# A nanobody against 7,8-dihydroneopterin aldolase

Target, 7,8-dihydroneopterin aldolase from Imperialibacter: MQGKIALKGLMFHSFHGVHSFERERGNDFRIDLVFQTDISKAALSDKLADTLDYEEVYQIVAEIMEVPVNLLEHLAYKISEKLFEEYTEVKILDITVAKILPPLEGRCEESSVSLVRHR

Starting nanobody, numbered sequentially along the chain: QVQLQESGGGLVQAGGSLKLSCTASGLTSDISALGWFRQIARKKREFVASISSDGRYTNYLDSVKGRFIISRDDAKNTLYLQMNSLKPEDTAVYYCAALRGLRRIRRPELYDYWGQGTQVTVSS

A model of the two together, with the target as the first chain:
Amino acid sequence: MQGKIALKGLMFHSFHGVHSFERERGNDFRIDLVFQTDISKAALSDKLADTLDYEEVYQIVAEIMEVPVNLLEHLAYKISEKLFEEYTEVKILDITVAKILPPLEGRCEESSVSLVRHR
Amino acid sequence: QVQLQESGGGLVQAGGSLKLSCTASGLTSDISALGWFRQIARKKREFVASISSDGRYTNYLDSVKGRFIISRDDAKNTLYLQMNSLKPEDTAVYYCAALRGLRRIRRPELYDYWGQGTQVTVSS
């Protein structure tokens, strides 16, 4: 039974960006993750050990968000690489990395990068 | 009941090779990965390599990448670790282990099943 496990709306205040004021003051970021994997074992067993531990996933993302990088694309790549390295049963990962209220001349609610990666 | 038994350890000179084996019985459908860990005295077990339950995906500790090769033979229910270009710092007790579920493959504390270990000693 193929299914989707999602962690959406992970919020961080972090210092990613190319501008010095971004590195100094930071921006708010949202991370959305969707894992496509076989959910049959957890669906049948009702056991926590048979599903993805979202607290562990959160910690992985949080560690990466602590180290400033320049581009949202690079951030999305780093997060997806680490998740594939850590979770061998995850086959497909959708990730969105959004910078909230990015510094533009006009009003913009977010700028974002979305990736779909296959193992 | 899941049972794991390692073999193939021993003494080898630096630069040499060894092939470790782990026979497995009683593996259940919820096993997501098989792995090798190593332990130097009085230290925590260190991740060495893993292979997914379907055999398609492997992972390695950076310091062994390119020197060690994990593989499995499903017909024999056997996991292997081919260790090449061995160094004195590879000296350790090597353990075979099995992981249940969607858990982090590099965390020894998350593995439910362990073998008894086999000693590998690399002399200079």

Every structure and effect described here came from computational prediction, and none was measured.

## The three CDR loops

S29T/N59E/R103G/R104S, spread across the binder's loops, was expected to lower affinity relative to the starting design, the first running best. Neither sequence could be placed confidently on the target, so no contact explained the loss.

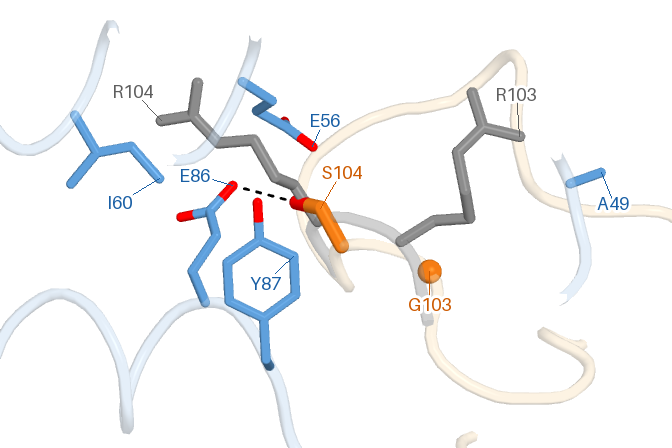
Binder edits R104S/R103G with target A49, E56, I60, E86 and Y87; old side chains are gray, new ones orange and target residues blue. Dashes in these pictures mark polar contacts in a single prediction; only those that persist from model to model count as bonds in the text.

For S53R/G101D/R103Y/L110F, in CDR2 and CDR3, the prediction was a setback. This mutant added bulk and rearranged charges, but its position on the target remained uncertain.

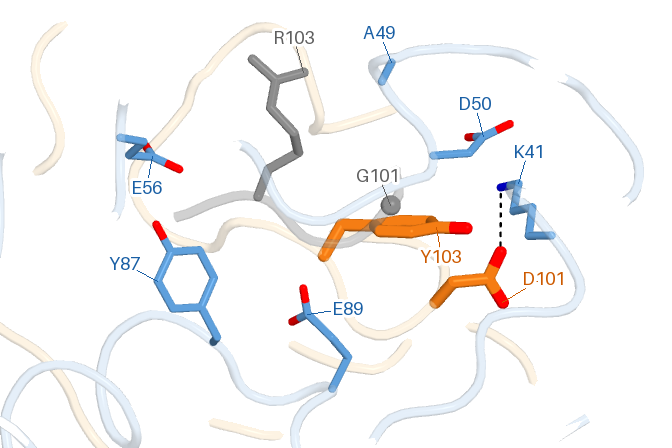
R103Y/G101D with target K41, A49, D50, E56, Y87 and E89.

In the D54L/G55S/L102P/I105A mutant, predicted recognition of the target was poorer. Losing glycine and gaining proline can restrict CDR2 and CDR3, though no reliable complex was available to test that idea.

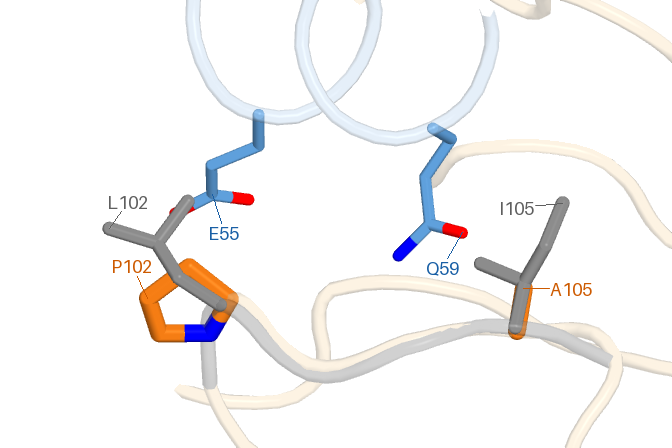
L102P/I105A with target E55 and Q59, the old binder laid onto the new pose.

Y57R, compared with the running best, produced looser predicted binding. A CDR2 aromatic ring gave way to a flexible positive chain, and the binder still had no settled placement.

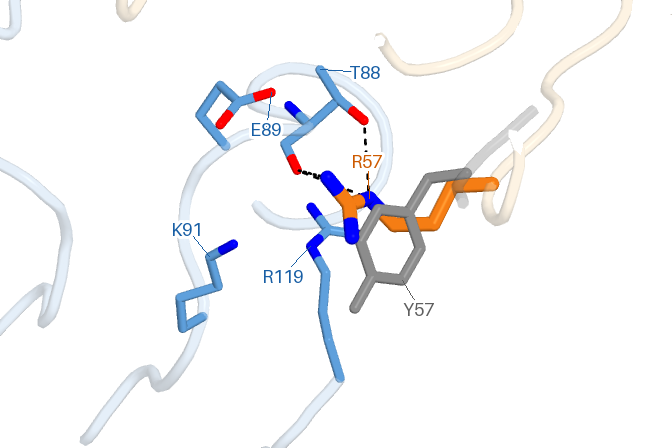
Y57R with target T88, E89, K91 and R119.

For S29Q in CDR1, the computed result was near parity with the running best. The longer polar side chain brought no defined interface and was not kept.

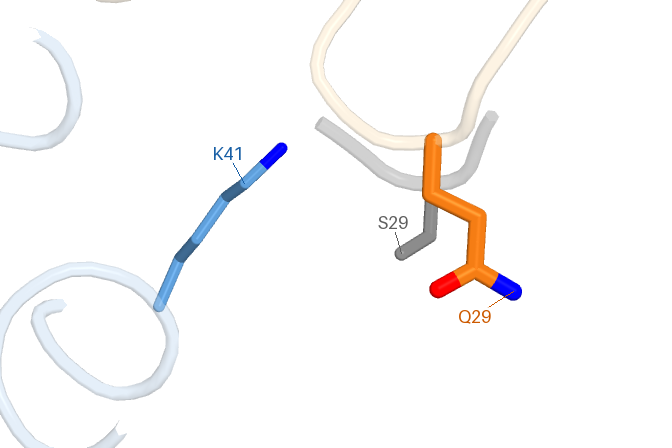
S29Q with target K41.

Predicted engagement of the target by the D30N mutant persisted essentially unchanged. Neutralizing this CDR1 acid left the placement unresolved.

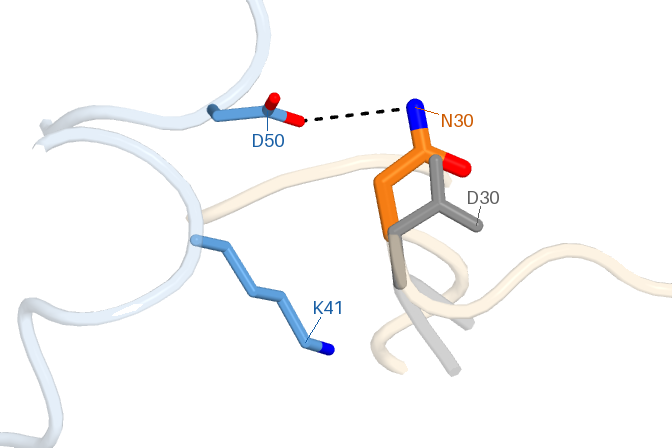
D30N with target K41 and D50.

I105K in CDR3 was expected to lower affinity. Exchanging a hydrophobic branch for a positive charge yielded no dependable pose, and the starting design remained the running best.

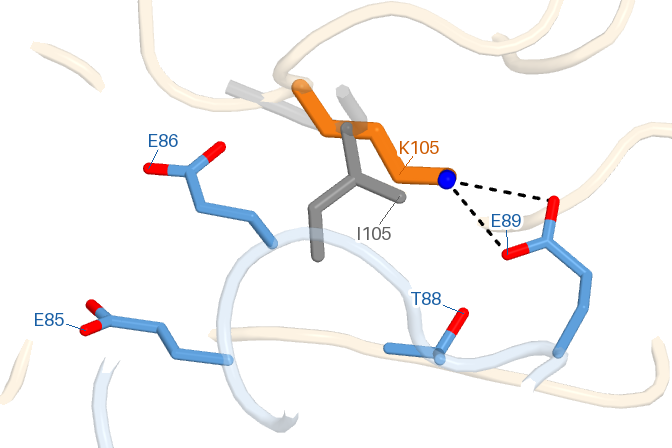
I105K with target E85, E86, T88 and E89.

## Position 106 of CDR3

The prediction for R106S was a large improvement, and it became the running best. A confident pose appeared, with binder S106 hydrogen-bonding through both backbone and side chain to E86, on a target helix. Arginine would have complemented that glutamate's charge, so size was the likelier issue. A small hydroxyl side chain probably let the loop approach closely enough for its backbone to take part.

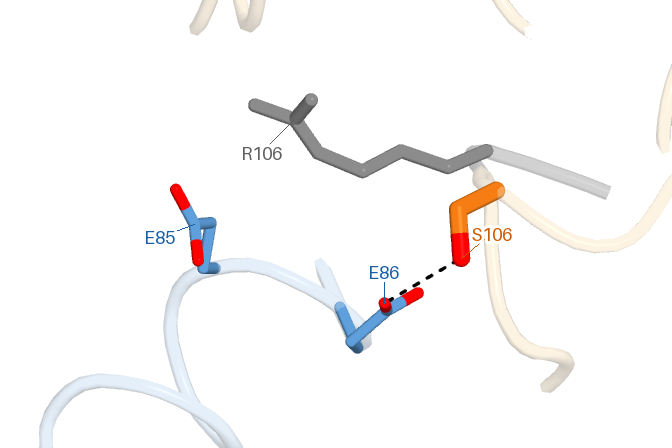
R106S with target E85 and E86.

In the S106N mutant, predicted recognition was poorer, so serine stayed. Asparagine kept a side-chain hydrogen bond to target E86, but the backbones of binder residues 105 and 106 lost their bonds to that carboxylate. Binder R100 also came near target K41, a like charge. Even a modestly larger side chain seemed to displace the loop.

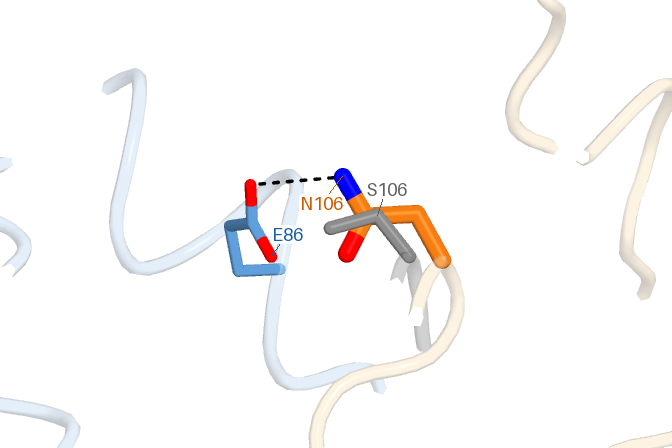
S106N with target E86.

## CDR3 and its neighboring loops

N59V/L102S/S106D, compared with the running best, produced much looser predicted binding. Binder N59 had rested against target E85, and L102 against T51, L52 and E89. The mutant had no trustworthy pose. Shrinking the leucine probably sacrificed packing, and aspartate at 106 could have repelled target E86, but these effects were not separable.

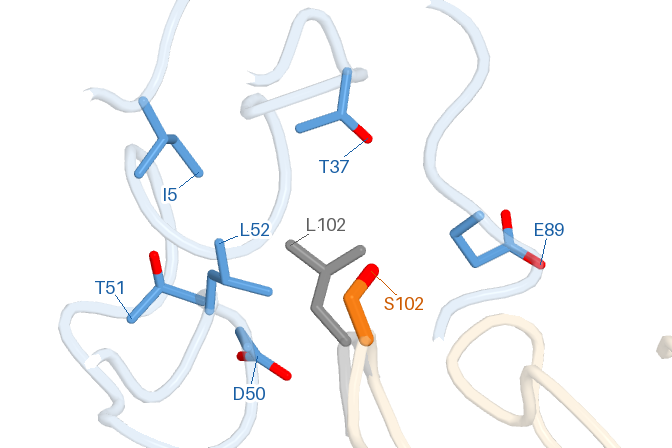
L102S with target T37, D50, T51, L52 and E89, the mutant laid onto the earlier design's pose.

For Y57L/G101V/L102M/R107S, the computed result was a large loss, and the placement became uncertain. Previously, binder Y57 had lain against target R119, G101 had grazed A49 and E89, and R107 had formed a salt bridge with E56. Serine could not replace that charge pair, although the lost ring or the altered packing at 101 and 102 may also have mattered.

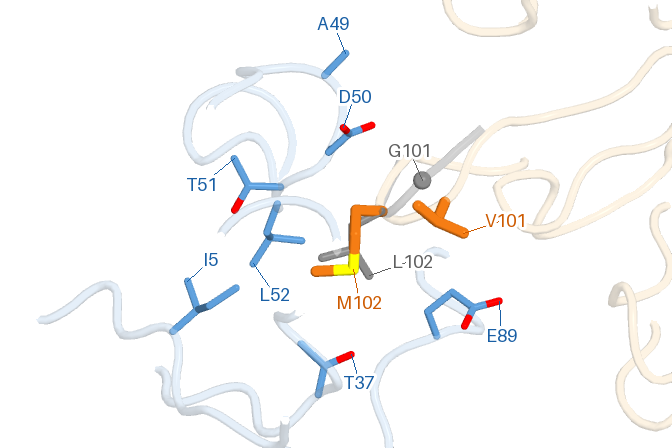
L102M/G101V with target T37, A49, D50, T51, L52 and E89.

Predicted engagement by the S29Y/D30R/R104V mutant waned sharply, leaving no defined interface. The binder's CDR1 residues had sat by target K41, with D30 also near the like-charged D50. Binder R104 had done more, forming salt bridges with target E56 and E86 and packing against I60 and Y87, despite the nearby positive K82. Valine lacked both its reach and its charge, making that edit a plausible cause.

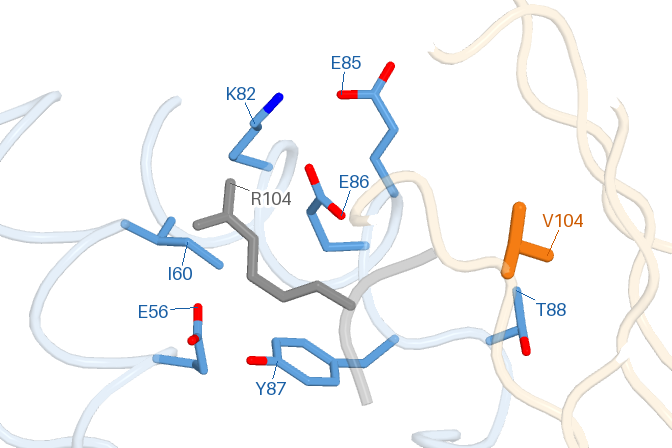
R104V with target E56, I60, K82, E86 and Y87, the mutant laid onto the earlier design's pose.

S32V/R100N/R103A/I105G was expected to lower affinity greatly. Binder S32 had contacted target E89, R103 had leaned on A49, and R100 had brushed A49 and D50. Binder I105 had packed against target E86 and hydrogen-bonded to it through the backbone. Glycine can make such bonds too, so the loss of a clear pose may have reflected extra flexibility or reduced packing.

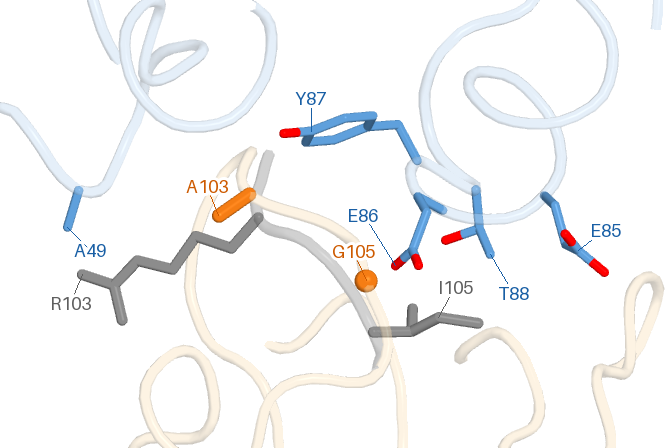
I105G/R103A with target A49, E85, E86, Y87 and T88, the mutant laid onto the earlier design's pose.

The prediction for D30Y/R104Y/S106D was a large setback, with no reliable placement. Besides replacing binder D30 beside target K41, the mutant removed the charge at 104 and put an acid at 106. Both CDR3 positions had bonded to target E86, so the loop probably became a poorer electrostatic match.

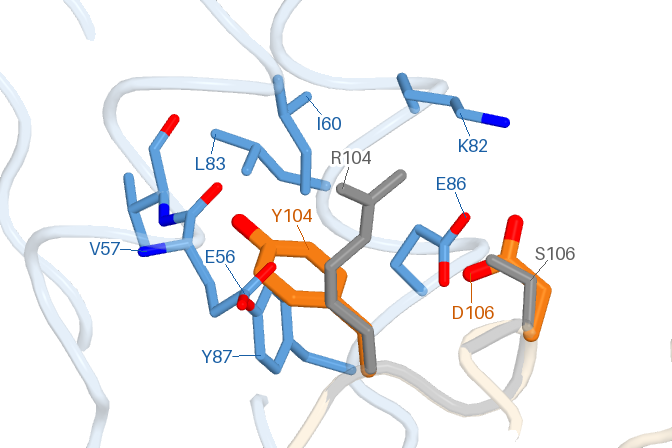
R104Y/S106D with target E56, I60, K82, E86 and Y87, the mutant laid onto the earlier design's pose.

In the S29K/L102F/I105K/L110N mutant, predicted recognition was better, and it became the running best. Binder F102 kept the leucine's contacts, extended them to target T37, D50, Y87 and V90, and made a backbone-to-backbone hydrogen bond with A49. The larger ring apparently filled this site more fully. Binder K105 retained the backbone bonds to target E86 and added a salt bridge with E89. Binder N110 hydrogen-bonded to target E56, where leucine had made no steady contact, while position 29 lost its light touch on K41.

Elsewhere, binder Y57 gained packing on target T88, framework residue K65 paired with E85, and the R104 backbone bonded to E56. Binder D30 eased away from target K41 and D50, and S32 from E89. No single edit could be credited. I105K alone had been unfavorable in the starting design, so its value may have depended on S106 or on the accompanying edits.

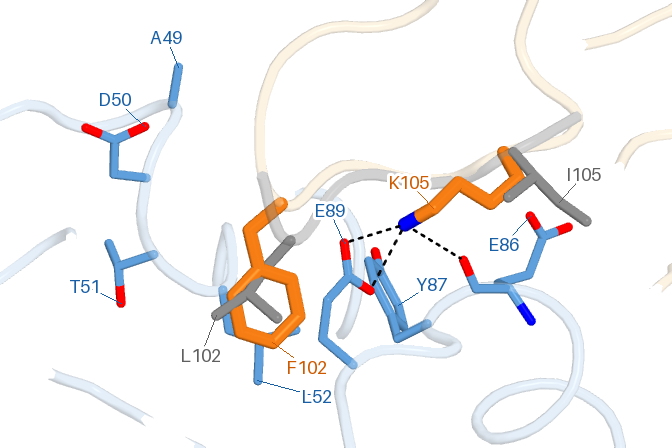
L102F/I105K with target A49, D50, T51, L52, E86, Y87 and E89.

Y57R/N59L/R104L, compared with the running best, produced much looser predicted binding and no convincing pose. Binder Y57 had packed on target T88 and R119, N59 on E85, and R104 now bridged to E63 and E86. Leucine could not sustain those salt bridges, and arginine at 57 may have repelled target R119.

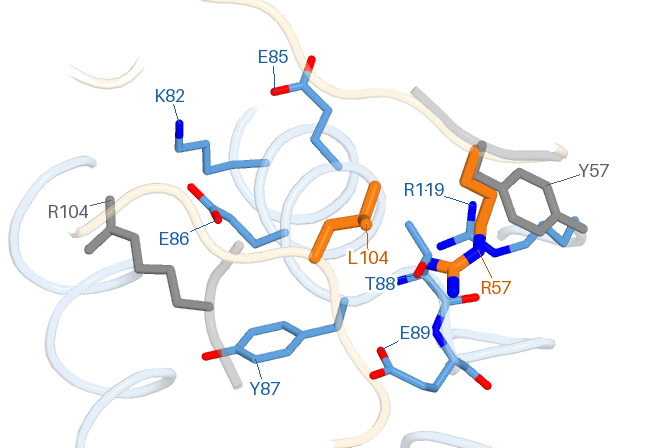
R104L/Y57R with target K82, E85, E86, Y87, T88, E89 and R119, the mutant laid onto the earlier design's pose.

For D30G/R100E/G101K, the computed result was a gain, and these edits were kept. Binder G30 only skimmed target K41, as aspartate had. Binder E100 also came lightly against K41, where arginine had lacked a steady partner. Binder K101 packed on target A49, replacing glycine's faint contacts with A49, D50 and E89.

The unedited binder R103 gained hydrogen bonds to the backbone of target L48 and T51 and packed on D53, while binder K65 lost its salt bridge with E85. The benefit may therefore have come indirectly, through a better-seated CDR3.

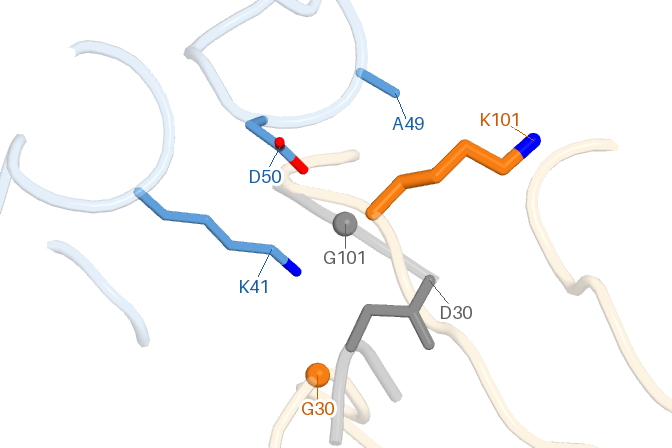
G101K/D30G with target K41, A49 and D50.

## The whole interface

The best design overall carried S29K/D30G/R100E/G101K/L102F/I105K/R106S/L110N. It had a confident modelled interface and was predicted to bind far better than the start.

Final sequence: QVQLQESGGGLVQAGGSLKLSCTASGLTKGISALGWFRQIARKKREFVASISSDGRYTNYLDSVKGRFIISRDDAKNTLYLQMNSLKPEDTAVYYCAALEKFRRKSRPENYDYWGQGTQVTVSS

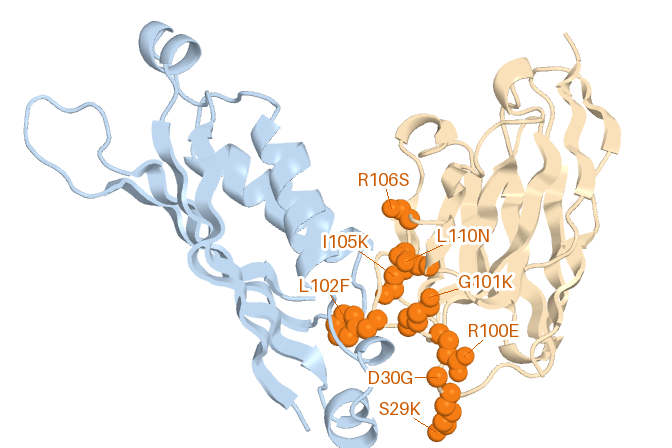
The final complex, with the target pale blue, the binder pale orange and side chains that differ from the start as orange spheres.

The predictions favored a largely positive CDR3 against this acidic surface, with a small neutral residue at binder position 106. Serine there, the only improvement traced to a single edit, accompanied close backbone bonding to target E86. The best model also placed a large hydrophobic ring at 102, among target T37, T51, L52, Y87 and V90.

Long basic side chains suited the surrounding acids: binder R103 paired with target D53, R104 with E63 and E86, K105 with E89, and R107 with E63. Neutral polar N110 met target E56, and K101 packed on A49. From CDR2, the binder's aromatic Y57 covered target T88 and R119, supported by S52 on T88 and N59 on E85.

The predictions argued against side chains larger than serine at 106 and against arginine at 57. They also disfavored an acid at 106, loss of the charge at 104, and small residues at 102 or 105, although those changes were tested only alongside other edits.